Designing a minibinder against a glutaredoxin domain-containing protein

Target, a glutaredoxin domain-containing protein from Pentapetalae: MERISEMVSDNPVVIFSKSSCWVSHSIKSLLYGLGANLTVYDLDLITGGYEIEQALRPLGHSPTVPAVFIGGDFAGGAKEIVTLHVNGSLISKL

Starting binder: MEDDEEEEEERERELIKRRAKAIVDRFFDYAEEIVPKLISRYAKKNGGGSKRDAREKPPRPFNAIFLALLREVRRIIKQLEQ

Here is the predicted structure of the unmutated complex.
């Protein structure tokens, strides 16, 4: 709840992912390649990761991870991030 | 209406966004079908044991192909905006 707000406010670009998720690896690669200052939280590796995952569900994307926040605002899941990228809109958000 | 230029531009952007989303949706649907089969086939070729799960990262060539395809899709969409 407030933990997510702190995590996304303290860092310019945040991705909530799982270390076992191939989609998350691909999205991280995309963001790094664009020069993003990316902070990664692997929810399967951190304390309270399940609670964070549950708090992310109301954002209405599926699957719940990866979930990307830019400037403290939810930017989208994998499909949304890729859509922003191919539209040319992602780089301007970073 | 004579202010159609701005509205036409807005409508064109919305159409391009819808097309991009549709392409991305189909790409991920295809990838969800293919990636598990690739992992399974790789495990079978390496001895067929299922001691470790298919929750591994995709094969390295897939990630490189994924990024290359995104670059090409972006090029096509950018050309459509021209």
């Amino acid at each position: 709840m407030e933990r997510i707000s702190e995590m996304v406010s303290d860092n310019p670009v945040v991705i909530f992912s799982k270390s076992s998720c191939w989609v998350s690896h691909s999205i991280k690669s995309l963001l790094y390649g664009l020069g993003a200052n990316l902070t990664v939280y692997d929810l399967d590796l951190i304390t309270g990761g399940y609670e964070i995952e549950q708090a992310l569900r109301p954002l209405g994307h599926s699957p719940t991870v990866p979930a990307v926040f830019i400037g403290g605002d939810f930017a989208g899941g994998a499909k949304e991030i890729v859509t922003l990228h191919v539209n040319g809109s992602l780089i301007s958000k970073l | 209406m004579e202010d159609d230029e701005e509205e036409e531009e807005e409508r064109e952007r919305e159409l391009i966004k819808r097309r991009a989303k549709a392409i991305v949706d189909r790409f991920f649907d295809y990838a969800e079908e293919i990636v598990p089969k690739l992992i399974s086939r790789y495990a079978k070729k390496n001895g067929g044991g299922s001691k470790r799960d298919a929750r591994e990262k995709p094969p390295r060539p897939f990630n490189a192909i994924f990024l290359a395809l995104l670059r090409e899709v972006r090029r096509i969409i950018k050309q459509l905006e021209q």

All structures and effects described here are computed predictions, and none comes from a binding measurement.

1. The first candidate is F28A/F62M/F66W. In the starting binder, F28 on helix 1 rests against target A78, K79 and V82, while F62 and F66 on helix 3 meet target W22 and S26, respectively. The combination is expected to reduce affinity, and the starting design remains the parent sequence. No reliable binding mode emerges. Removing the F28 ring may leave a gap and tryptophan may crowd position 66, but these effects cannot be separated.

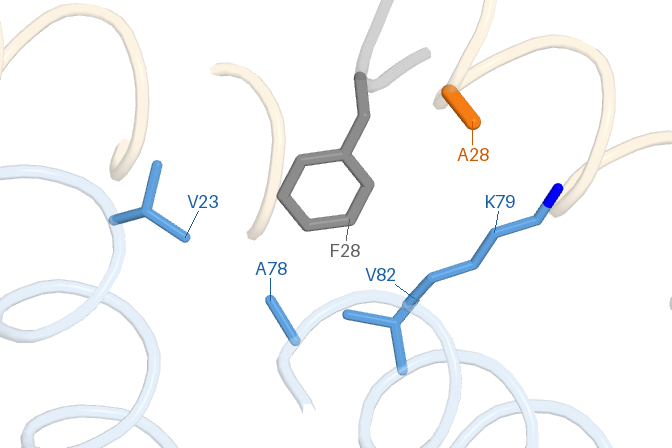
F28A beside target V23, A78, K79 and V82, with the old side chain in gray, the new one in orange and target residues in blue. Throughout, dashed lines are the polar contacts of just the one model drawn; the text counts only contacts that most of the models share.

2. A31L/E81R changes a helix 1 alanine that touches target W22 and a glutamate, near the end of helix 3, that grazes target N87. This pair is expected to enhance affinity and is carried forward. R81 hydrogen-bonds to N87, including its backbone carbonyl, which can accept a bond from arginine but not from glutamate. L31 has no lasting target contact, yet binder L38 and I39 now reach W22 and binder F27 reaches target V82, while binder K57 loses target H25. Either mutation could account for the gain.

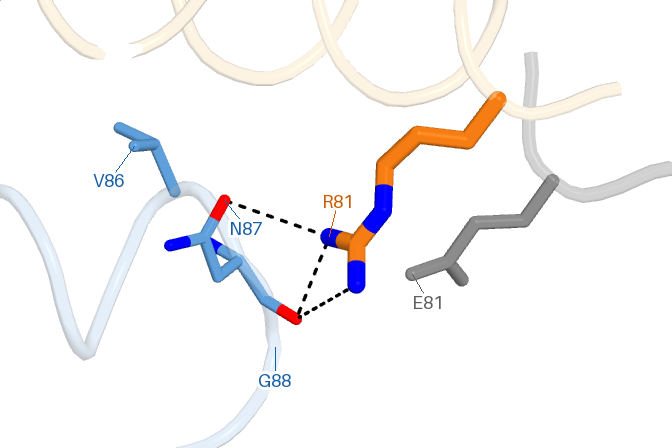
E81R with target V86, N87 and G88.

3. In V35H/E56M, the helix 1 valine lies against target W22, and the loop glutamate only brushes target S20. Affinity is expected to fall, so the parent sequence stays. H35 still meets W22, but binder L38 no longer does, and M56 finds no steady partner. A larger, more polar ring may fit poorly among the aliphatic side chains around this tryptophan.

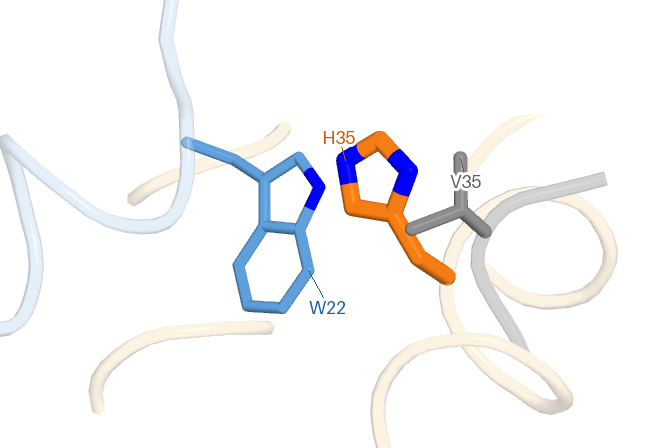
V35H next to target W22.

4. The candidate R55K/L70I makes conservative substitutions. R55, on helix 2, skims target W22, and L70, on helix 3, contacts target L30 and H85. Predicted affinity is essentially unchanged, and the parent sequence is kept. K55 lightly touches target S19 and S20, I70 shifts to target V82, and other contacts are both gained and lost. Position 70 seems to tolerate another aliphatic residue of the same size.

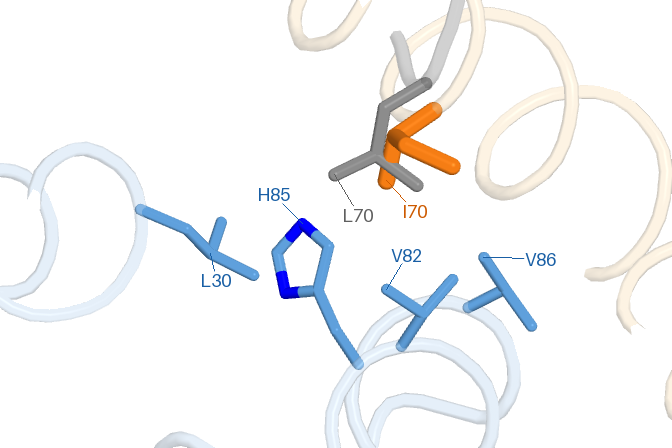
L70I among target L30, V82, H85 and V86.

5. R55K/R81F pairs the same mutation of the arginine near target W22 with replacement of the arginine that hydrogen-bonds to target N87. The expected result is reduced affinity, and neither mutation is kept. Both new residues lack a stable target contact, and binder L38 and P59 lose W22. Since R55K also appears in the neutral candidate 4, suspicion falls on R81F, whose ring cannot supply those hydrogen bonds.

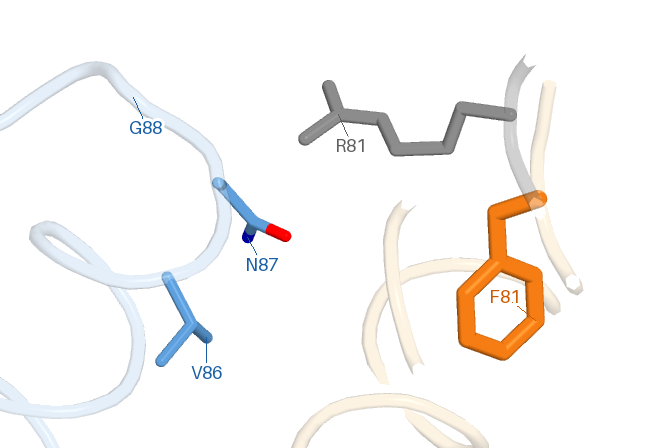
R81F with target V86, N87 and G88.

6. N63Q/V73R alters helix 3. N63 hydrogen-bonds to target S26 and S29 and touches target H25, while V73 sits against target V86. Together the mutations are expected to reduce affinity sharply, leaving the parent sequence in place. The complex can no longer be modelled with confidence. The longer glutamine may overshoot the serines, and arginine brings charge to a nonpolar contact; either could be responsible.

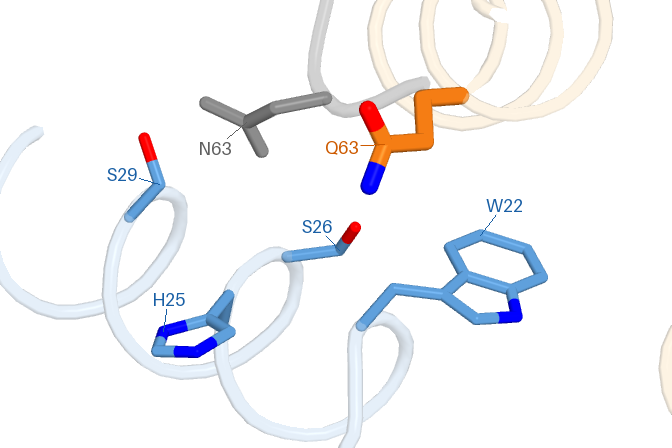
N63Q near target W22, H25, S26 and S29.

7. L67R/L70F/R74M runs along one face of helix 3. Both leucines contact target L30, and L70 also meets target H85. R74 lies against target H85 and V86 and hydrogen-bonds to the H85 backbone. A large loss of affinity is expected, and the candidate is dropped. Its position on the target is uncertain. Added charge and bulk beside L30 are plausible causes, although the mutation at 74 could also contribute.

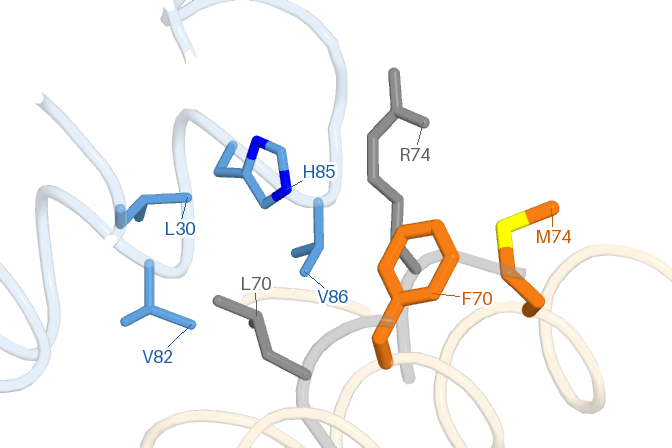
L70F and R74M with target L30, V82, H85 and V86.

8. F28W/P58F enlarges the helix 1 residue that covers target A78, K79 and V82, and the loop proline that touches target W22. The candidate is expected to reduce affinity and is not retained. No dependable arrangement of the complex is found. Both a smaller and a larger residue at 28 have now accompanied a loss, which suggests a close fit for phenylalanine, though neither is tested alone.

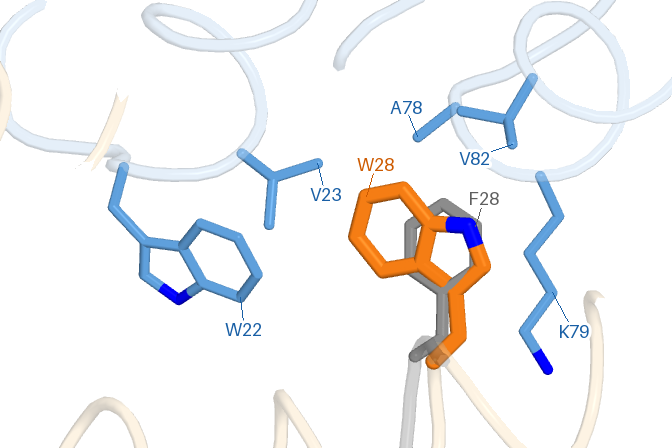
F28W with target W22, V23, A78, K79 and V82.

9. Next comes P58L/N63D/L67S. In the parent sequence, P58 meets target W22, N63 bonds to target S26 and S29, and L67 contacts target L30. Affinity is expected to decrease, so the parent sequence stands. L58 still touches W22, but D63 hydrogen-bonds to target H25 instead of the serines, and S67 loses contact with the target. Aspartate lacks the donor group of asparagine and serine offers little nonpolar surface, so both may weaken the hold of helix 3.

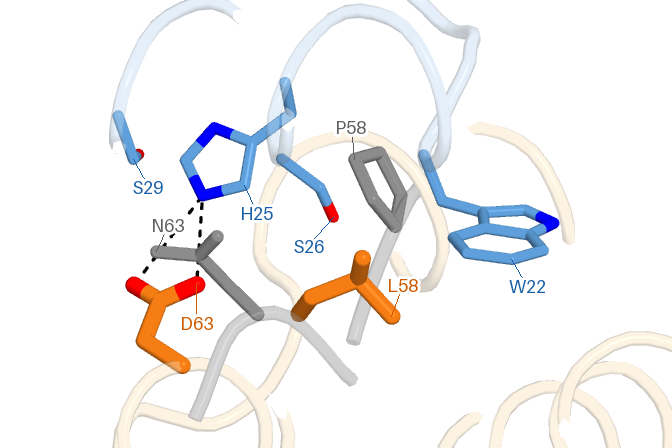
N63D and P58L with target W22, H25, S26 and S29.

10. V35I/L38Q changes helix 1 residues that both lie against target W22. This pair is expected to reduce affinity and is set aside. I35 and Q38 both keep touching W22, while binder F27 loses target V82. The contacts explain little here, though a polar glutamine is probably a poorer partner than leucine for the indole ring.

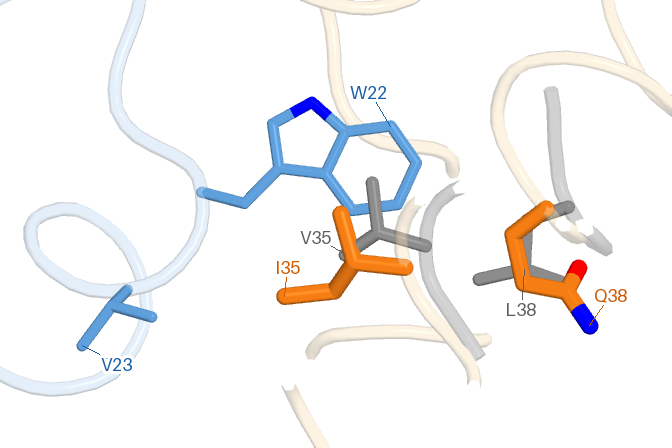
V35I and L38Q beside target W22 and V23.

11. P58A/F66M/R74H replaces the loop proline at target W22, the helix 3 phenylalanine over target S26, and the arginine at target H85 and V86. Expected affinity drops steeply, and the parent sequence is unchanged. The binder has no well-defined placement. Alanine loosens the loop and methionine gives up a flat, rigid ring, either of which might unsettle the fit, but the effect of H74 cannot be disentangled from theirs.

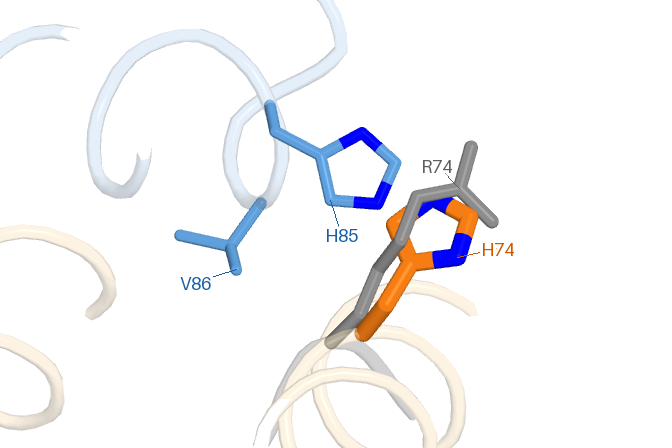
R74H near target H85 and V86.

12. V24A/F62L shrinks the helix 1 valine that contacts target V82 and the helix 3 phenylalanine that contacts target W22 and V23. The pair is expected to reduce affinity greatly and is discarded. The prediction settles on no trustworthy binding mode. Both mutations remove nonpolar surface, so the likely problem is underfilled space at one site or both.

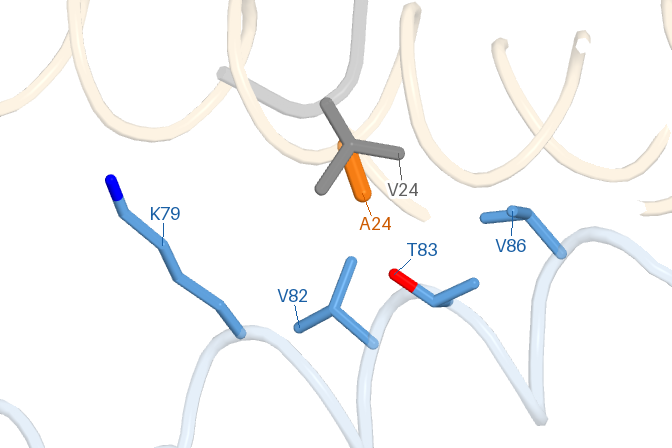
V24A with target K79, V82, T83 and V86.

13. In E56Q/F66V, the loop glutamate makes only glancing contact with target S20, whereas F66 rests on target S26. A marked reduction in affinity is expected, so the parent sequence again stays. The modelled complex is unreliable. Because E56 is peripheral, F66V is the likelier cause. Tryptophan, methionine and valine at 66 all occur in losing candidates, hinting that the size and shape of phenylalanine matter.

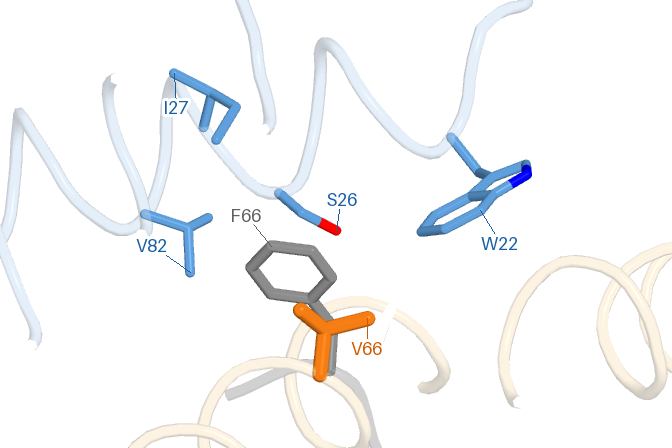
F66V among target W22, S26, I27 and V82.

14. V24I/S40V/R74V changes the helix 1 valine at target V82, a helix 1 serine with no lasting target contact, and the helix 3 arginine that touches target V86 and bonds to the backbone of target H85. This candidate is expected to enhance affinity greatly and becomes the parent sequence. I24 reaches target V82, T83 and V86, V74 lies against V86, and V40 stays off the interface. The gain comes even though position 74 loses its hydrogen bond and binder R81 loses its bond to the target N87 backbone. Closer nonpolar packing around V86 is a reasonable explanation, but no single mutation can take the credit.

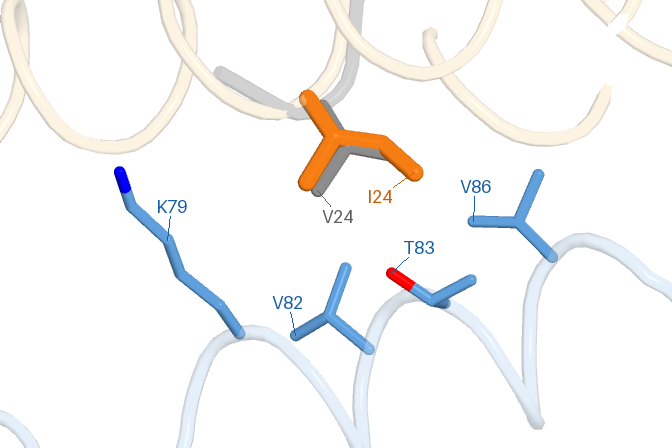
V24I with target K79, V82, T83 and V86.

15. F27I/P58F replaces the helix 1 phenylalanine on target V82 and the loop proline, which now touches both target W22 and H25. It is expected to reduce affinity substantially and is not adopted. No convincing placement results. Isoleucine may fall short of V82. Also, every candidate that replaces P58 fares worse, consistent with proline shaping the loop, although other mutations always accompany the change.

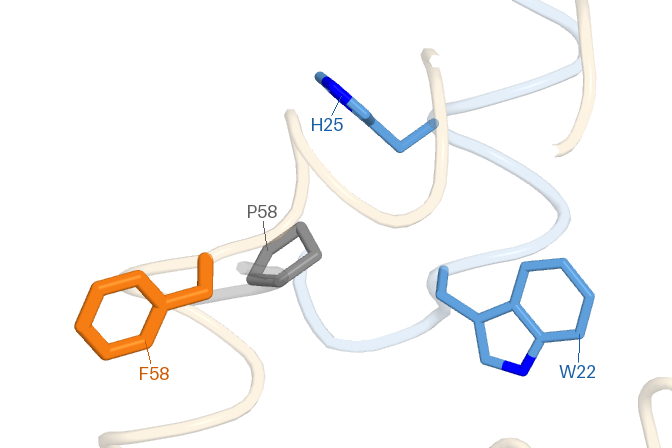
P58F beside target W22 and H25.

16. E6S/P59I combines a helix 1 position that has no steady target contact with the proline at the start of helix 3, which touches target W22. Enhanced affinity is expected, and both mutations enter the parent sequence. I59 contacts W22 and also target H25, which binder P58 gives up, while S6 remains away from the target. Isoleucine may cover these rings better than proline does, though an indirect effect of E6S is not excluded.

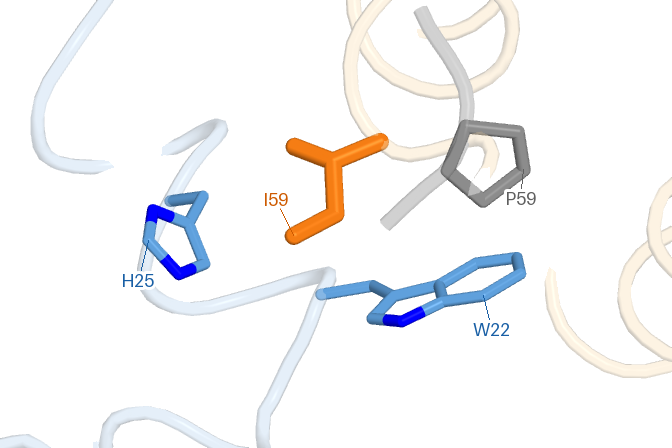
P59I beside target W22 and H25.

17. I24F/V35F/V74A enlarges the helix 1 residues at 24, which touches target T83 in the current parent sequence, and 35, which touches target W22. It also shortens the helix 3 valine at target V86. The mutations are expected to reduce affinity severely, and the parent sequence is retained. The binder's position becomes uncertain. The rings may crowd sites suited to smaller branched residues, and alanine may leave V86 poorly covered.

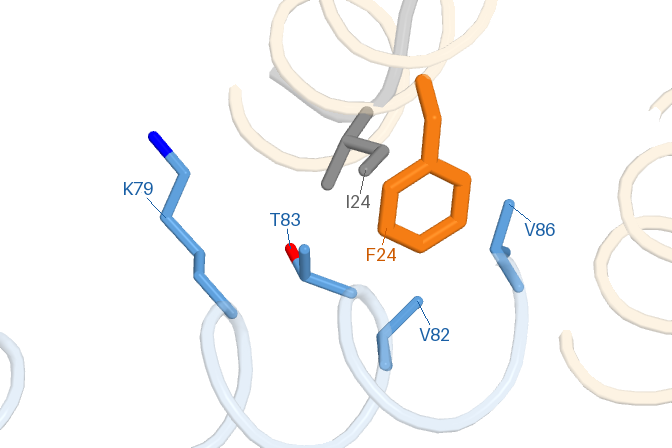
I24F with target K79, V82, T83 and V86.

The best design overall is candidate 16, which carries E6S/V24I/A31L/S40V/P59I/R74V/E81R. Its interface is modelled with confidence, and its expected affinity is far above that of the starting binder.

Final binder: MEDDESEEEERERELIKRRAKAIIDRFFDYLEEIVPKLIVRYAKKNGGGSKRDAREKPIRPFNAIFLALLREVVRIIKQLRQ

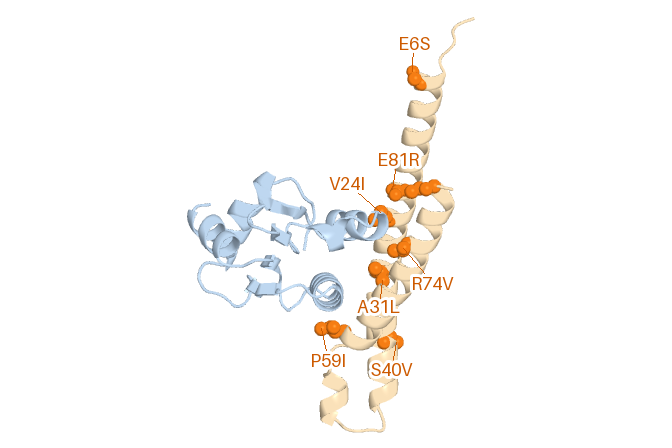
The final complex, with the target in pale blue, the binder in pale orange and the side chains that differ from the start as orange spheres.

The predictions favor a mostly nonpolar binding face, although the preference at any one position is inferred from combined mutations. Target W22 is best surrounded by binder V35, L38, I39, P58, I59 and F62. The target stretch from A78 to V86 suits phenylalanine at binder positions 27 and 28 and branched aliphatic residues at 24, 74 and 77, with isoleucine at 24 and valine at 74 the favored pairing. Between these regions, binder F66 covers target S26, and position 70 accepts leucine or isoleucine.

The favored polar contacts are specific: binder N63 hydrogen-bonds to target S26 and S29, and binder R81 to target N87. Binder D25, never varied, forms a salt bridge with target K79. The predictions argue against replacing P58, N63, R81 or the interface phenylalanines, against putting polar or charged residues at 35, 38, 67 or 73, and against either aromatic bulk at 24, 35 and 70 or alanine at 24 and 74.